# An antibody Fv against ribosomal protein bL33m

The starting design is an antibody Fv modelled against bL33m, a protein of the large subunit of the mitochondrial ribosome.

Target: MFLTTVNLAAKAKSKYILVQLVSAAGTGYTANRVRLRLAEKLVMLKHDPIVNKHVLFHEKKKIRSV

Starting design: VH: EVKLLESGGGLVQPGGSLKLSCAASGFTFEGYSMNWVRQAPGKGLEWIGEIKPDGSTINYTPSLKDKFIISRDNAKNTLYLQMIKVRSEDTALYYCVREKGYGLLLDSWGQGTLVTVSA VL: QAVVTQESALTTSPGETVTLTCRSSTGAITDAHSANWVQEKPDHLFTGLIGGTSYRFPGVPARFSGSLIGDKAALTITGAQTEDEAIYFCALDSGNTLVFGGGTKLTVL

Here is the predicted structure of the unmutated complex.
Amino acid sequence: MFLTTVNLAAKAKSKYILVQLVSAAGTGYTANRVRLRLAEKLVMLKHDPIVNKHVLFHEKKKIRSV
Amino acid sequence: EVKLLESGGGLVQPGGSLKLSCAASGFTFEGYSMNWVRQAPGKGLEWIGEIKPDGSTINYTPSLKDKFIISRDNAKNTLYLQMIKVRSEDTALYYCVREKGYGLLLDSWGQGTLVTVSA
Amino acid sequence: QAVVTQESALTTSPGETVTLTCRSSTGAITDAHSANWVQEKPDHLFTGLIGGTSYRFPGVPARFSGSLIGDKAALTITGAQTEDEAIYFCALDSGNTLVFGGGTKLTVL
Repeated sequence: MFLTTVNLAAKAKSKYILVQLVSAAGTGYTANRVRLRLAEKLVMLKHDPIVNKHVLFHEKKKIRSV
Repeated sequence: EVKLLESGGGLVQPGGSLKLSCAASGFTFEGYSMNWVRQAPGKGLEWIGEIKPDGSTINYTPSLKDKFIISRDNAKNTLYLQMIKVRSEDTALYYCVREKGYGLLLDSWGQGTLVTVSA
Repeated sequence: QAVVTQESALTTSPGETVTLTCRSSTGAITDAHSANWVQEKPDHLFTGLIGGTSYRFPGVPARFSGSLIGDKAALTITGAQTEDEAIYFCALDSGNTLVFGGGTKLTVL
């Protein structure tokens, strides 16, 4: 089953986006989450395996629409 | 501006049931986990539970699991708390609370609705 | 279930730094535990201050900060103001549950 190029070009913006969350520990470790486009930027407490600690992760950028 | 307005409180007899509502406005409701918290007269706060944005996961304080049902209607921007076979210890102010992110980060609180359980 | 313990009351003066603490009956509070701090003013006016142990919510004055100190979670008010007189609740996230402490009444004289 193939999506047509016309359908892709005509699509309205998705209400969901995939965003990158970055460790506040400064390790460069990241995690991706889906959120509503219109929701506030994400923050969460998450394990960073590089420092083996739970730290805050802050949304840095949109990766793509979902 | 985030606004949370609880309703549906009132007098209820022991053994009865009651469904509380929380009307949400000023934010995209379906993007946020929501929580219920209660405060009995002269007592501290007790977390009842949370429901994820899409309603897929509901977490409860274990001792309260069989007393309450949390649900949400994202089309109506409304959070619900169904109370089952209420007892006198369920007399409390019941608060609707918004959660920021994914970690029980409780940022915005409603004004509460009073439930009084009395024979 | 864990019992979360806070000081019952603390007194400070305007301009002073005061630290409120939060302890768990199950052991040390670590980075794996998310601590929340909530302010209650009359009449049952609740405002979230801190989540995730150290994340200050938007709009919360910068004098409020959250941290871990030793085995405890802490809320520090740097330069307390008279309007900070309130009850402060700590809540600990422990494996998909949240447990509130009994609250600390802060008096600012």

Residues are numbered sequentially along each chain, not by an antibody scheme. The heavy chain (HC) forms salt bridges from E30 to target K15 and from R98 and K100 to target E40, while HC Y102 lies against target L42 and M44. The light chain (LC) meets target H54 through D31 and A32, and LC Y55 rests on target V43, L56 and H58.

All structures and binding changes here are computed predictions, not experimental observations. Each mutant is compared with the parent, the best design so far, and replaces it only if judged better.

## 1. LC D31E

Changing D to E at LC position 31 sharply reduces predicted binding. In CDR-L1, the parent's aspartate packs against target K53 and H54 and hydrogen-bonds to both the backbone and side chain of H54. The mutant cannot be placed reliably. Glutamate keeps the charge, so its extra length may spoil the geometry.

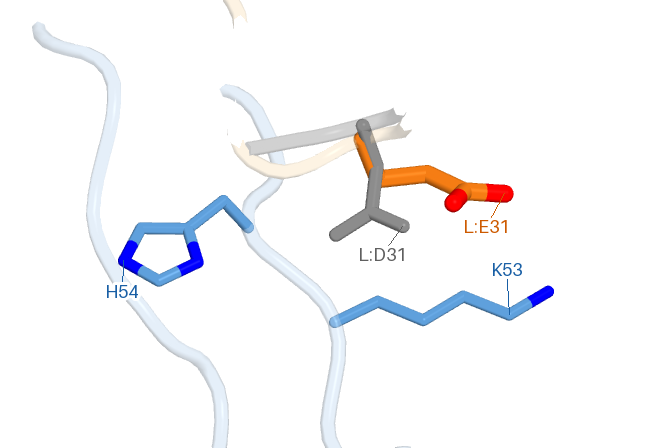
LC D31E beside target K53 and H54, with the old side chain gray, the new one orange and target residues blue. Throughout, dashed lines are the polar contacts of just the one model drawn; the description keeps to bonds found in a majority of the models.

## 2. LC A32L

With A to L at LC position 32, the modelled interface deteriorates greatly. The alanine sits against target H54, whereas the leucine mutant has no dependable pose. There is probably too little room for a branched side chain.

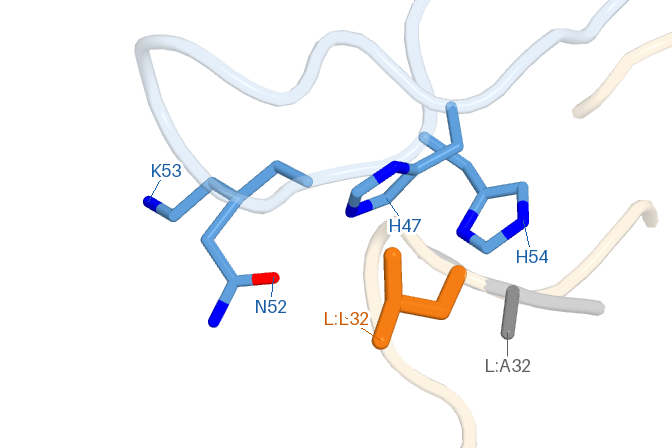
LC A32L overlaid on the parent's pose, near target H47, N52, K53 and H54.

## 3. LC G52I

G to I at LC position 52 is predicted to be strongly deleterious. This CDR-L2 glycine only grazes target L45 and L56, and isoleucine leaves the docking uncertain. Hydrophobic neighbours do not guarantee a cavity, and the loop may also need glycine's backbone freedom.

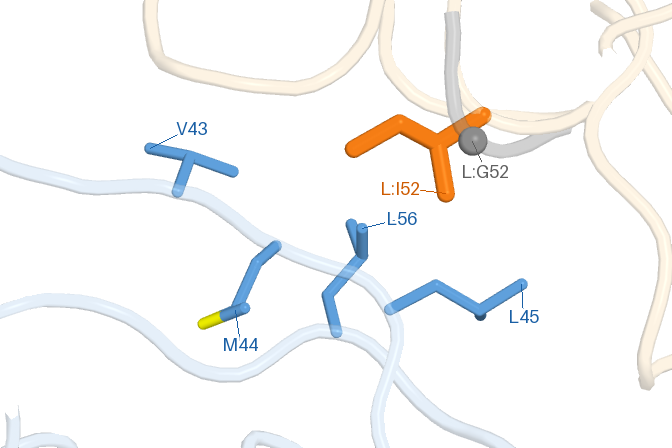
LC G52I with target V43, M44, L45 and L56.

## 4. LC D31Y

The mutant with D to Y at LC position 31 is far less likely to bind, by the model. No convincing complex replaces aspartate's hydrogen-bonded fit against target H54. As with glutamate, a longer side chain seems unable to reproduce that close approach.

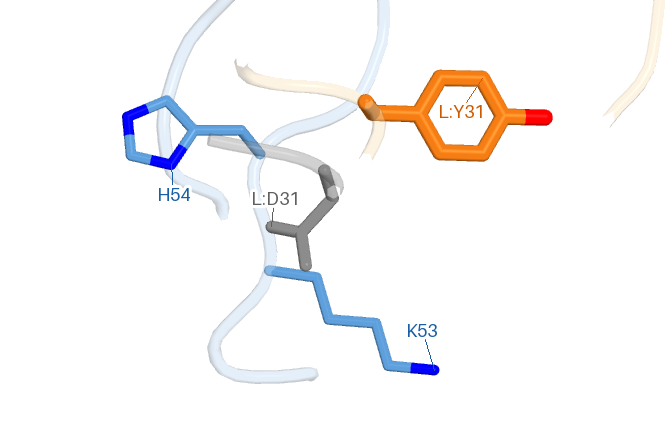
LC D31Y next to target K53 and H54.

## 5. LC-adjacent CDR-H3: HC L105D

L to D at HC position 105 is expected to hurt badly. The leucine merely brushes target V43, yet the mutant's placement is unreliable. A carboxylate may be costly in these nonpolar surroundings, or leucine may support CDR-H3 itself.

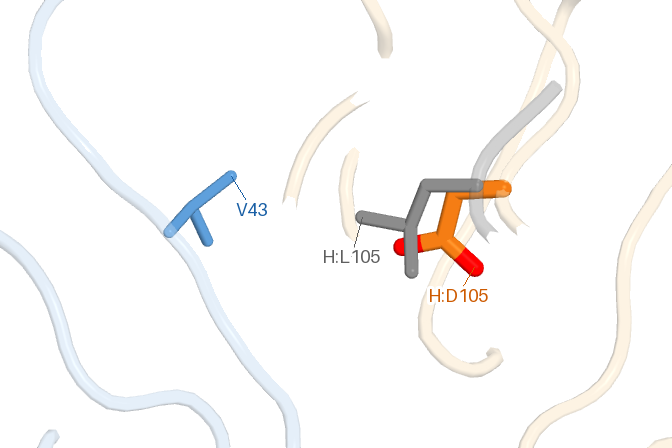
HC L105D superposed on the parent's pose, near target V43.

## 6. LC Y55R

Predicted binding falls steeply with Y to R at LC position 55. The CDR-L2 tyrosine covers target V43, L56 and H58, while arginine yields no trustworthy pose. A flexible, charged chain is probably a poor substitute for a ring on this largely nonpolar patch.

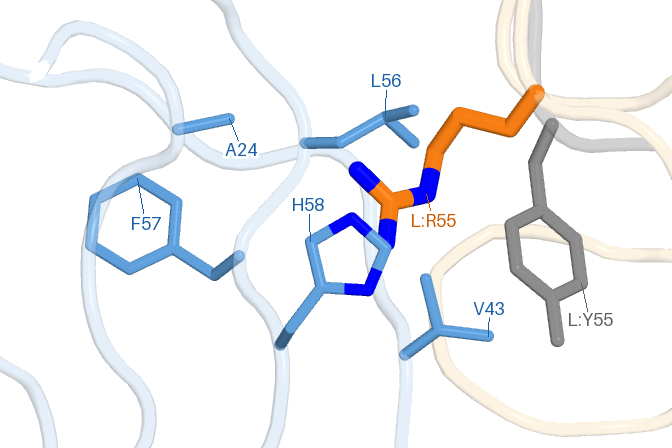
LC Y55R laid onto the parent's pose, with target A24, V43, L56, F57 and H58.

## 7. HC G31A

G to A at HC position 31 is predicted to be deleterious. The CDR-H1 glycine scarcely reaches target L36. Alanine packs against L36 and A39, but neighbouring HC Y32 loses its own contact with A39. The added methyl appears to displace a useful contact.

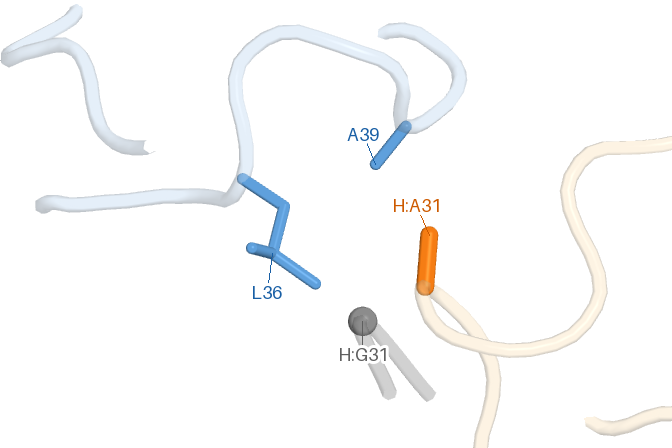
HC G31A with target L36 and A39.

## 8. HC G101L

The modelled interface deteriorates severely on changing G to L at HC position 101. Glycine lightly touches target L42 and V43, and with leucine the model finds no clear binding mode. Added bulk could disturb the flanking HC K100 and Y102, which both engage the target.

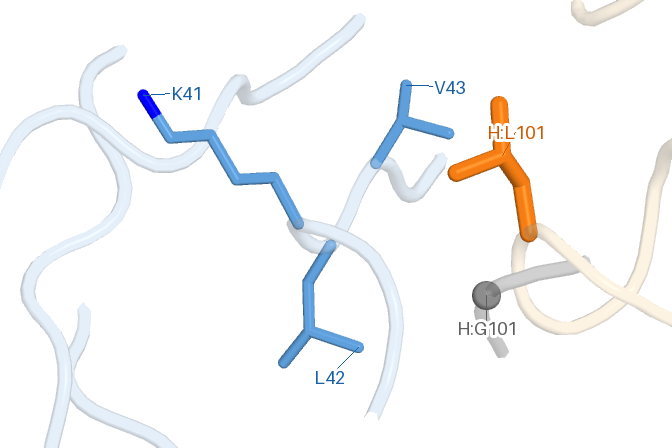
HC G101L overlaid on the parent's pose, beside target K41, L42 and V43.

## 9. LC Y55F

Y to F at LC position 55 reduces predicted binding. Phenylalanine covers the same target residues, V43, L56 and H58, so the contacts do not explain the loss. The ring seems sufficient to hold the pose, with the hydroxyl contributing something further.

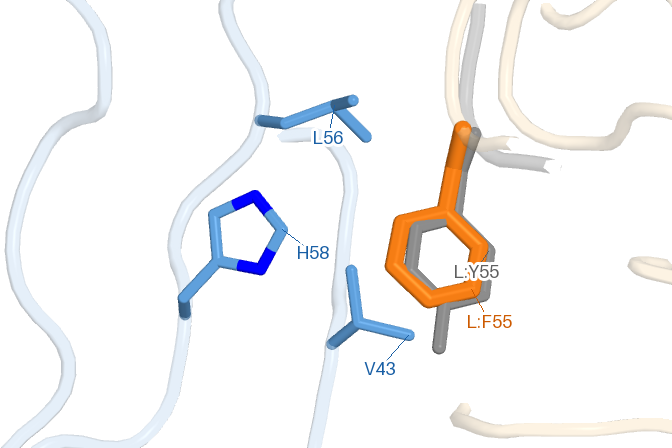
LC Y55F against target V43, L56 and H58.

## 10. LC D31N

D to N at LC position 31 is expected to hurt. Asparagine retains the packing on target K53 and H54 and the hydrogen bond to the H54 backbone, but loses the bond to its side chain. Together with the larger losses for glutamate and tyrosine, this suggests that short length preserves the pose and the carboxylate completes the fit.

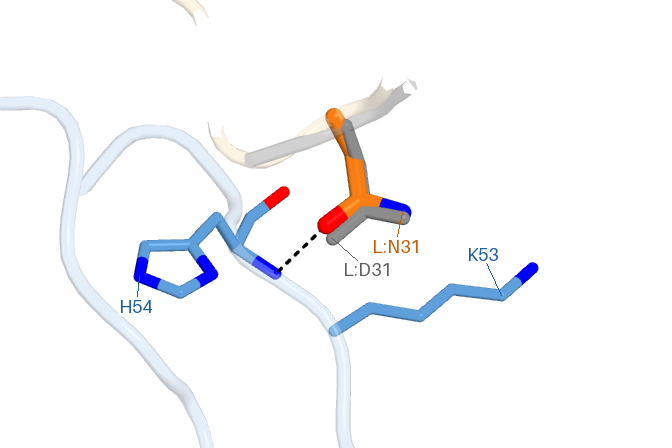
LC D31N beside target K53 and H54.

## 11. LC Y55T

With Y to T at LC position 55, predicted binding is greatly reduced. The model no longer settles on a pose, and threonine is probably too short to span target V43, L56 and H58. A hydroxyl without the ring appears to be of little use.

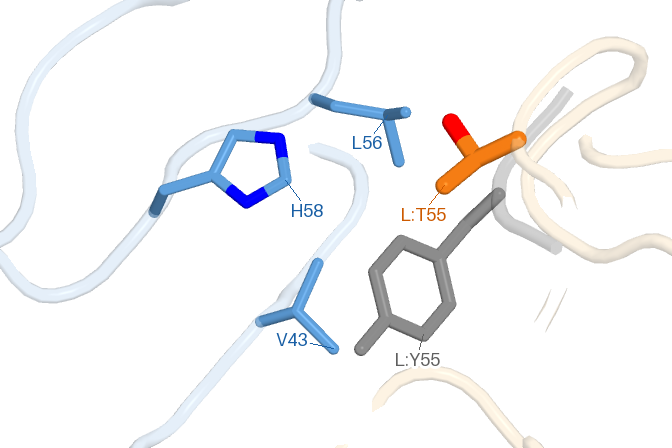
LC Y55T superposed on the parent's pose, with target V43, L56 and H58.

## 12. HC R98Y

R to Y at HC position 98 is predicted to be roughly neutral. The salt bridge to target E40 dwindles to a faint contact, and CDR-H3 rearranges its interactions. HC K100 loses its hydrogen bond to the target K41 backbone and its packing on V43, and HC Y102 leaves target L42.

In exchange, HC Y102 gains a main-chain hydrogen bond with target L45, and HC L104 packs on target V43 and M44. Gains and losses seem to cancel, and the parent keeps its arginine.

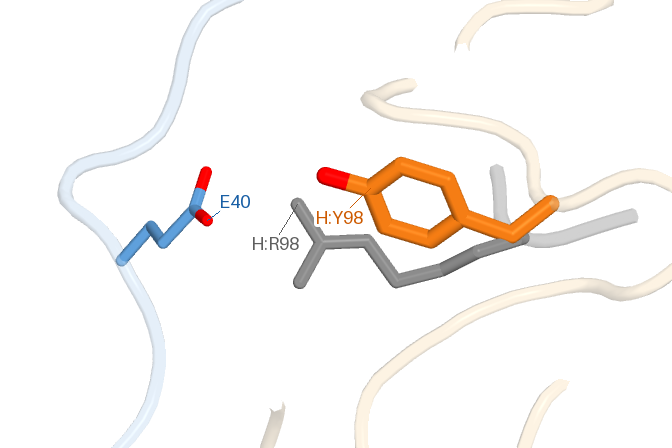
HC R98Y near target E40.

## 13. LC S54Q

By the model, S to Q at LC position 54 makes binding less likely. Serine and glutamine alike only skim target L56. The longer side chain gains nothing visible, and the contacts leave the penalty unexplained.

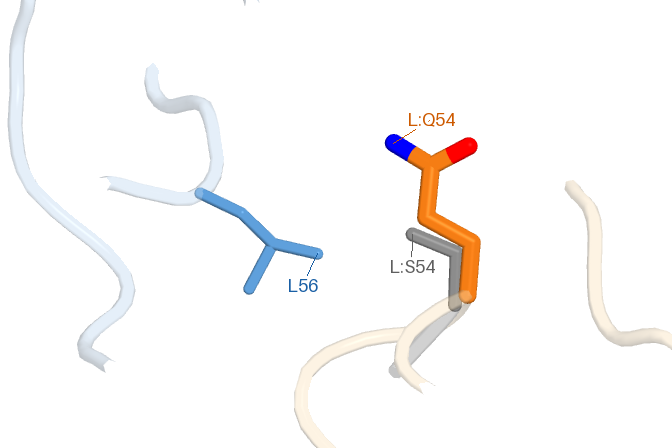
LC S54Q near target L56.

## 14. HC T28V

The modelled interface improves with T to V at HC position 28. This CDR-H1 threonine grazes target L36 and L38, whereas valine packs properly against L38. Exchanging a hydroxyl for a methyl at nearly constant size plausibly suits the leucine better. This mutant becomes the parent.

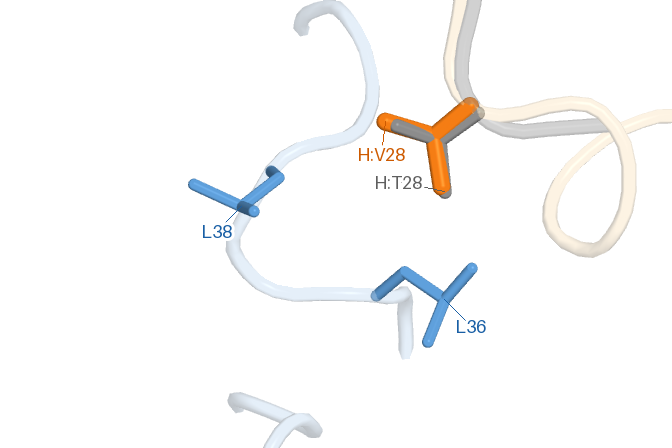
HC T28V with target L36 and L38.

## 15. HC G31R

G to R at HC position 31 is predicted to be highly deleterious. Glycine's glancing contact with target L36 gives way to an unresolved pose. Since even alanine is unfavorable, crowding is a likely cause, perhaps compounded by the positive charge of nearby target K15. The mutation is dropped.

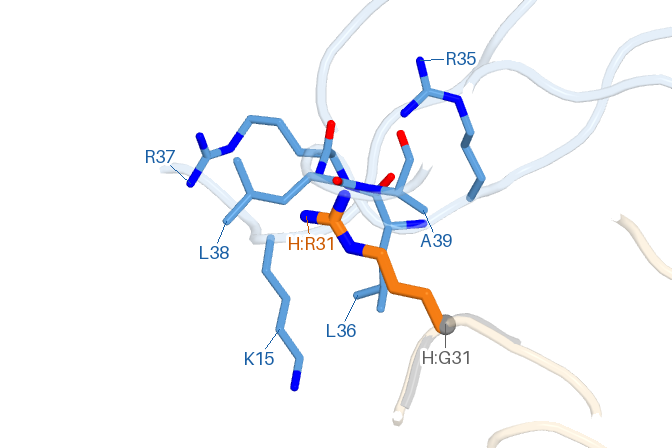
HC G31R laid onto the parent's pose, with target K15, R35, L36, R37, L38 and A39.

## 16. LC A35V

A to V at LC position 35 is expected to help. Neither residue makes persistent contact with the target, so any effect is presumably indirect. Valine might fill space beneath CDR-L1 and steady the loop, though the contacts cannot confirm this. It is carried forward alongside HC V28.

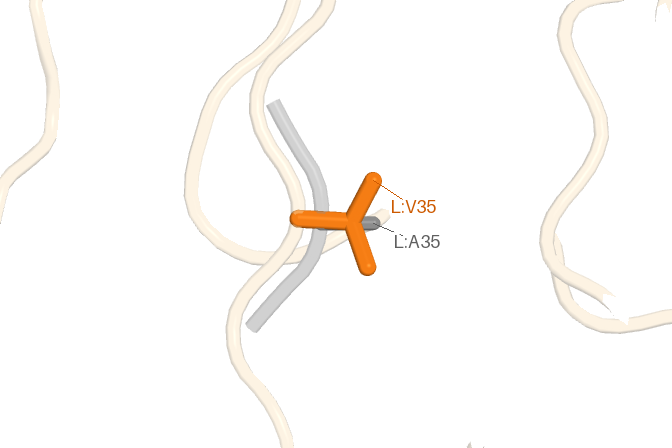
LC A35V, with no target residue close enough to be drawn.

## 17. HC G103P

Predicted binding is improved by G to P at HC position 103. Glycine has no lasting target contact, but proline packs on target L45. Adjacent HC Y102 gains main-chain hydrogen bonds with target V43 and L45, while giving up packing on L42 and a hydrogen bond to the V34 backbone. HC D107 also no longer lies close to the like charge of target E40.

Proline probably restricts CDR-H3 to a shape that pairs with the target strand. The mutation is kept.

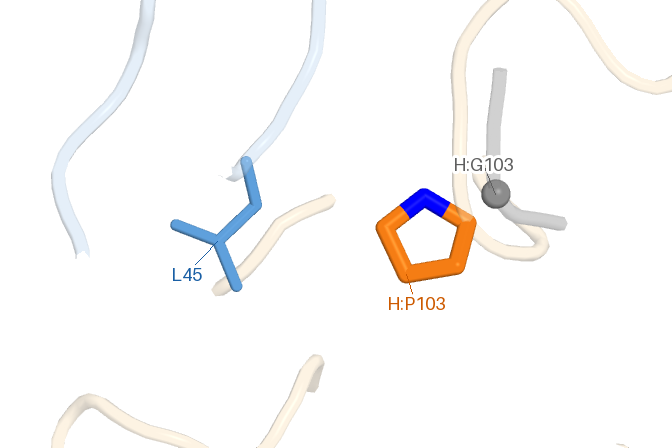
HC G103P beside target L45.

## The resulting design

The best design combines HC T28V, LC A35V and HC G103P. Its predicted binding is much better than that of the starting design, and the model places its interface with confidence.

Final design: VH: EVKLLESGGGLVQPGGSLKLSCAASGFVFEGYSMNWVRQAPGKGLEWIGEIKPDGSTINYTPSLKDKFIISRDNAKNTLYLQMIKVRSEDTALYYCVREKGYPLLLDSWGQGTLVTVSA VL: QAVVTQESALTTSPGETVTLTCRSSTGAITDAHSVNWVQEKPDHLFTGLIGGTSYRFPGVPARFSGSLIGDKAALTITGAQTEDEAIYFCALDSGNTLVFGGGTKLTVL

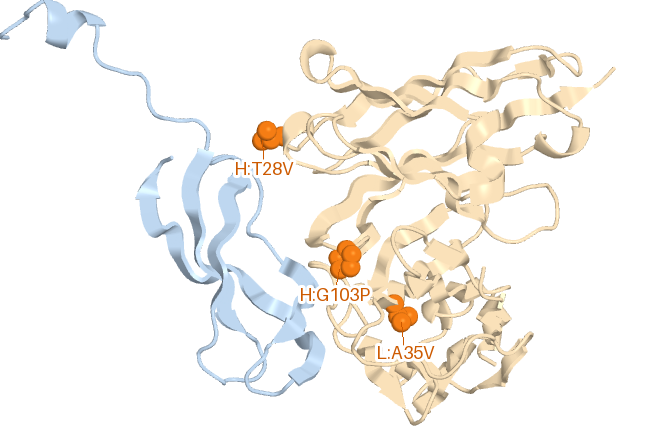
The whole final complex, with the target pale blue, the binder pale orange and side chains that differ from the start as orange spheres.

## What the target wants

Along the target strand from V43 to L45, the predictions favor backbone pairing through HC Y102, supported by proline at HC 103. The target's V43, L56 and H58 patch prefers an aromatic ring at LC 55, with tyrosine the best tried. Target H54 is best served by a short carboxylate at LC 31 and a small neighbour at LC 32.

On the target's loops, the modelled interface pairs HC E30 with K15, HC K100 and R98 with E40, and HC Y32 with A39 and E40. The R98 salt bridge can be traded for other contacts at little predicted cost. Target L38 favors a compact nonpolar residue at HC 28, and valine at LC 35 appears to help from behind the interface.

The predictions argue against enlarging the glycines at HC 31, HC 101 and LC 52, lengthening LC 31, 32 or 54, removing the ring at LC 55, or placing an acid at HC 105. A light contact does not imply spare room: the favored changes are modest nonpolar ones that refine the existing fit.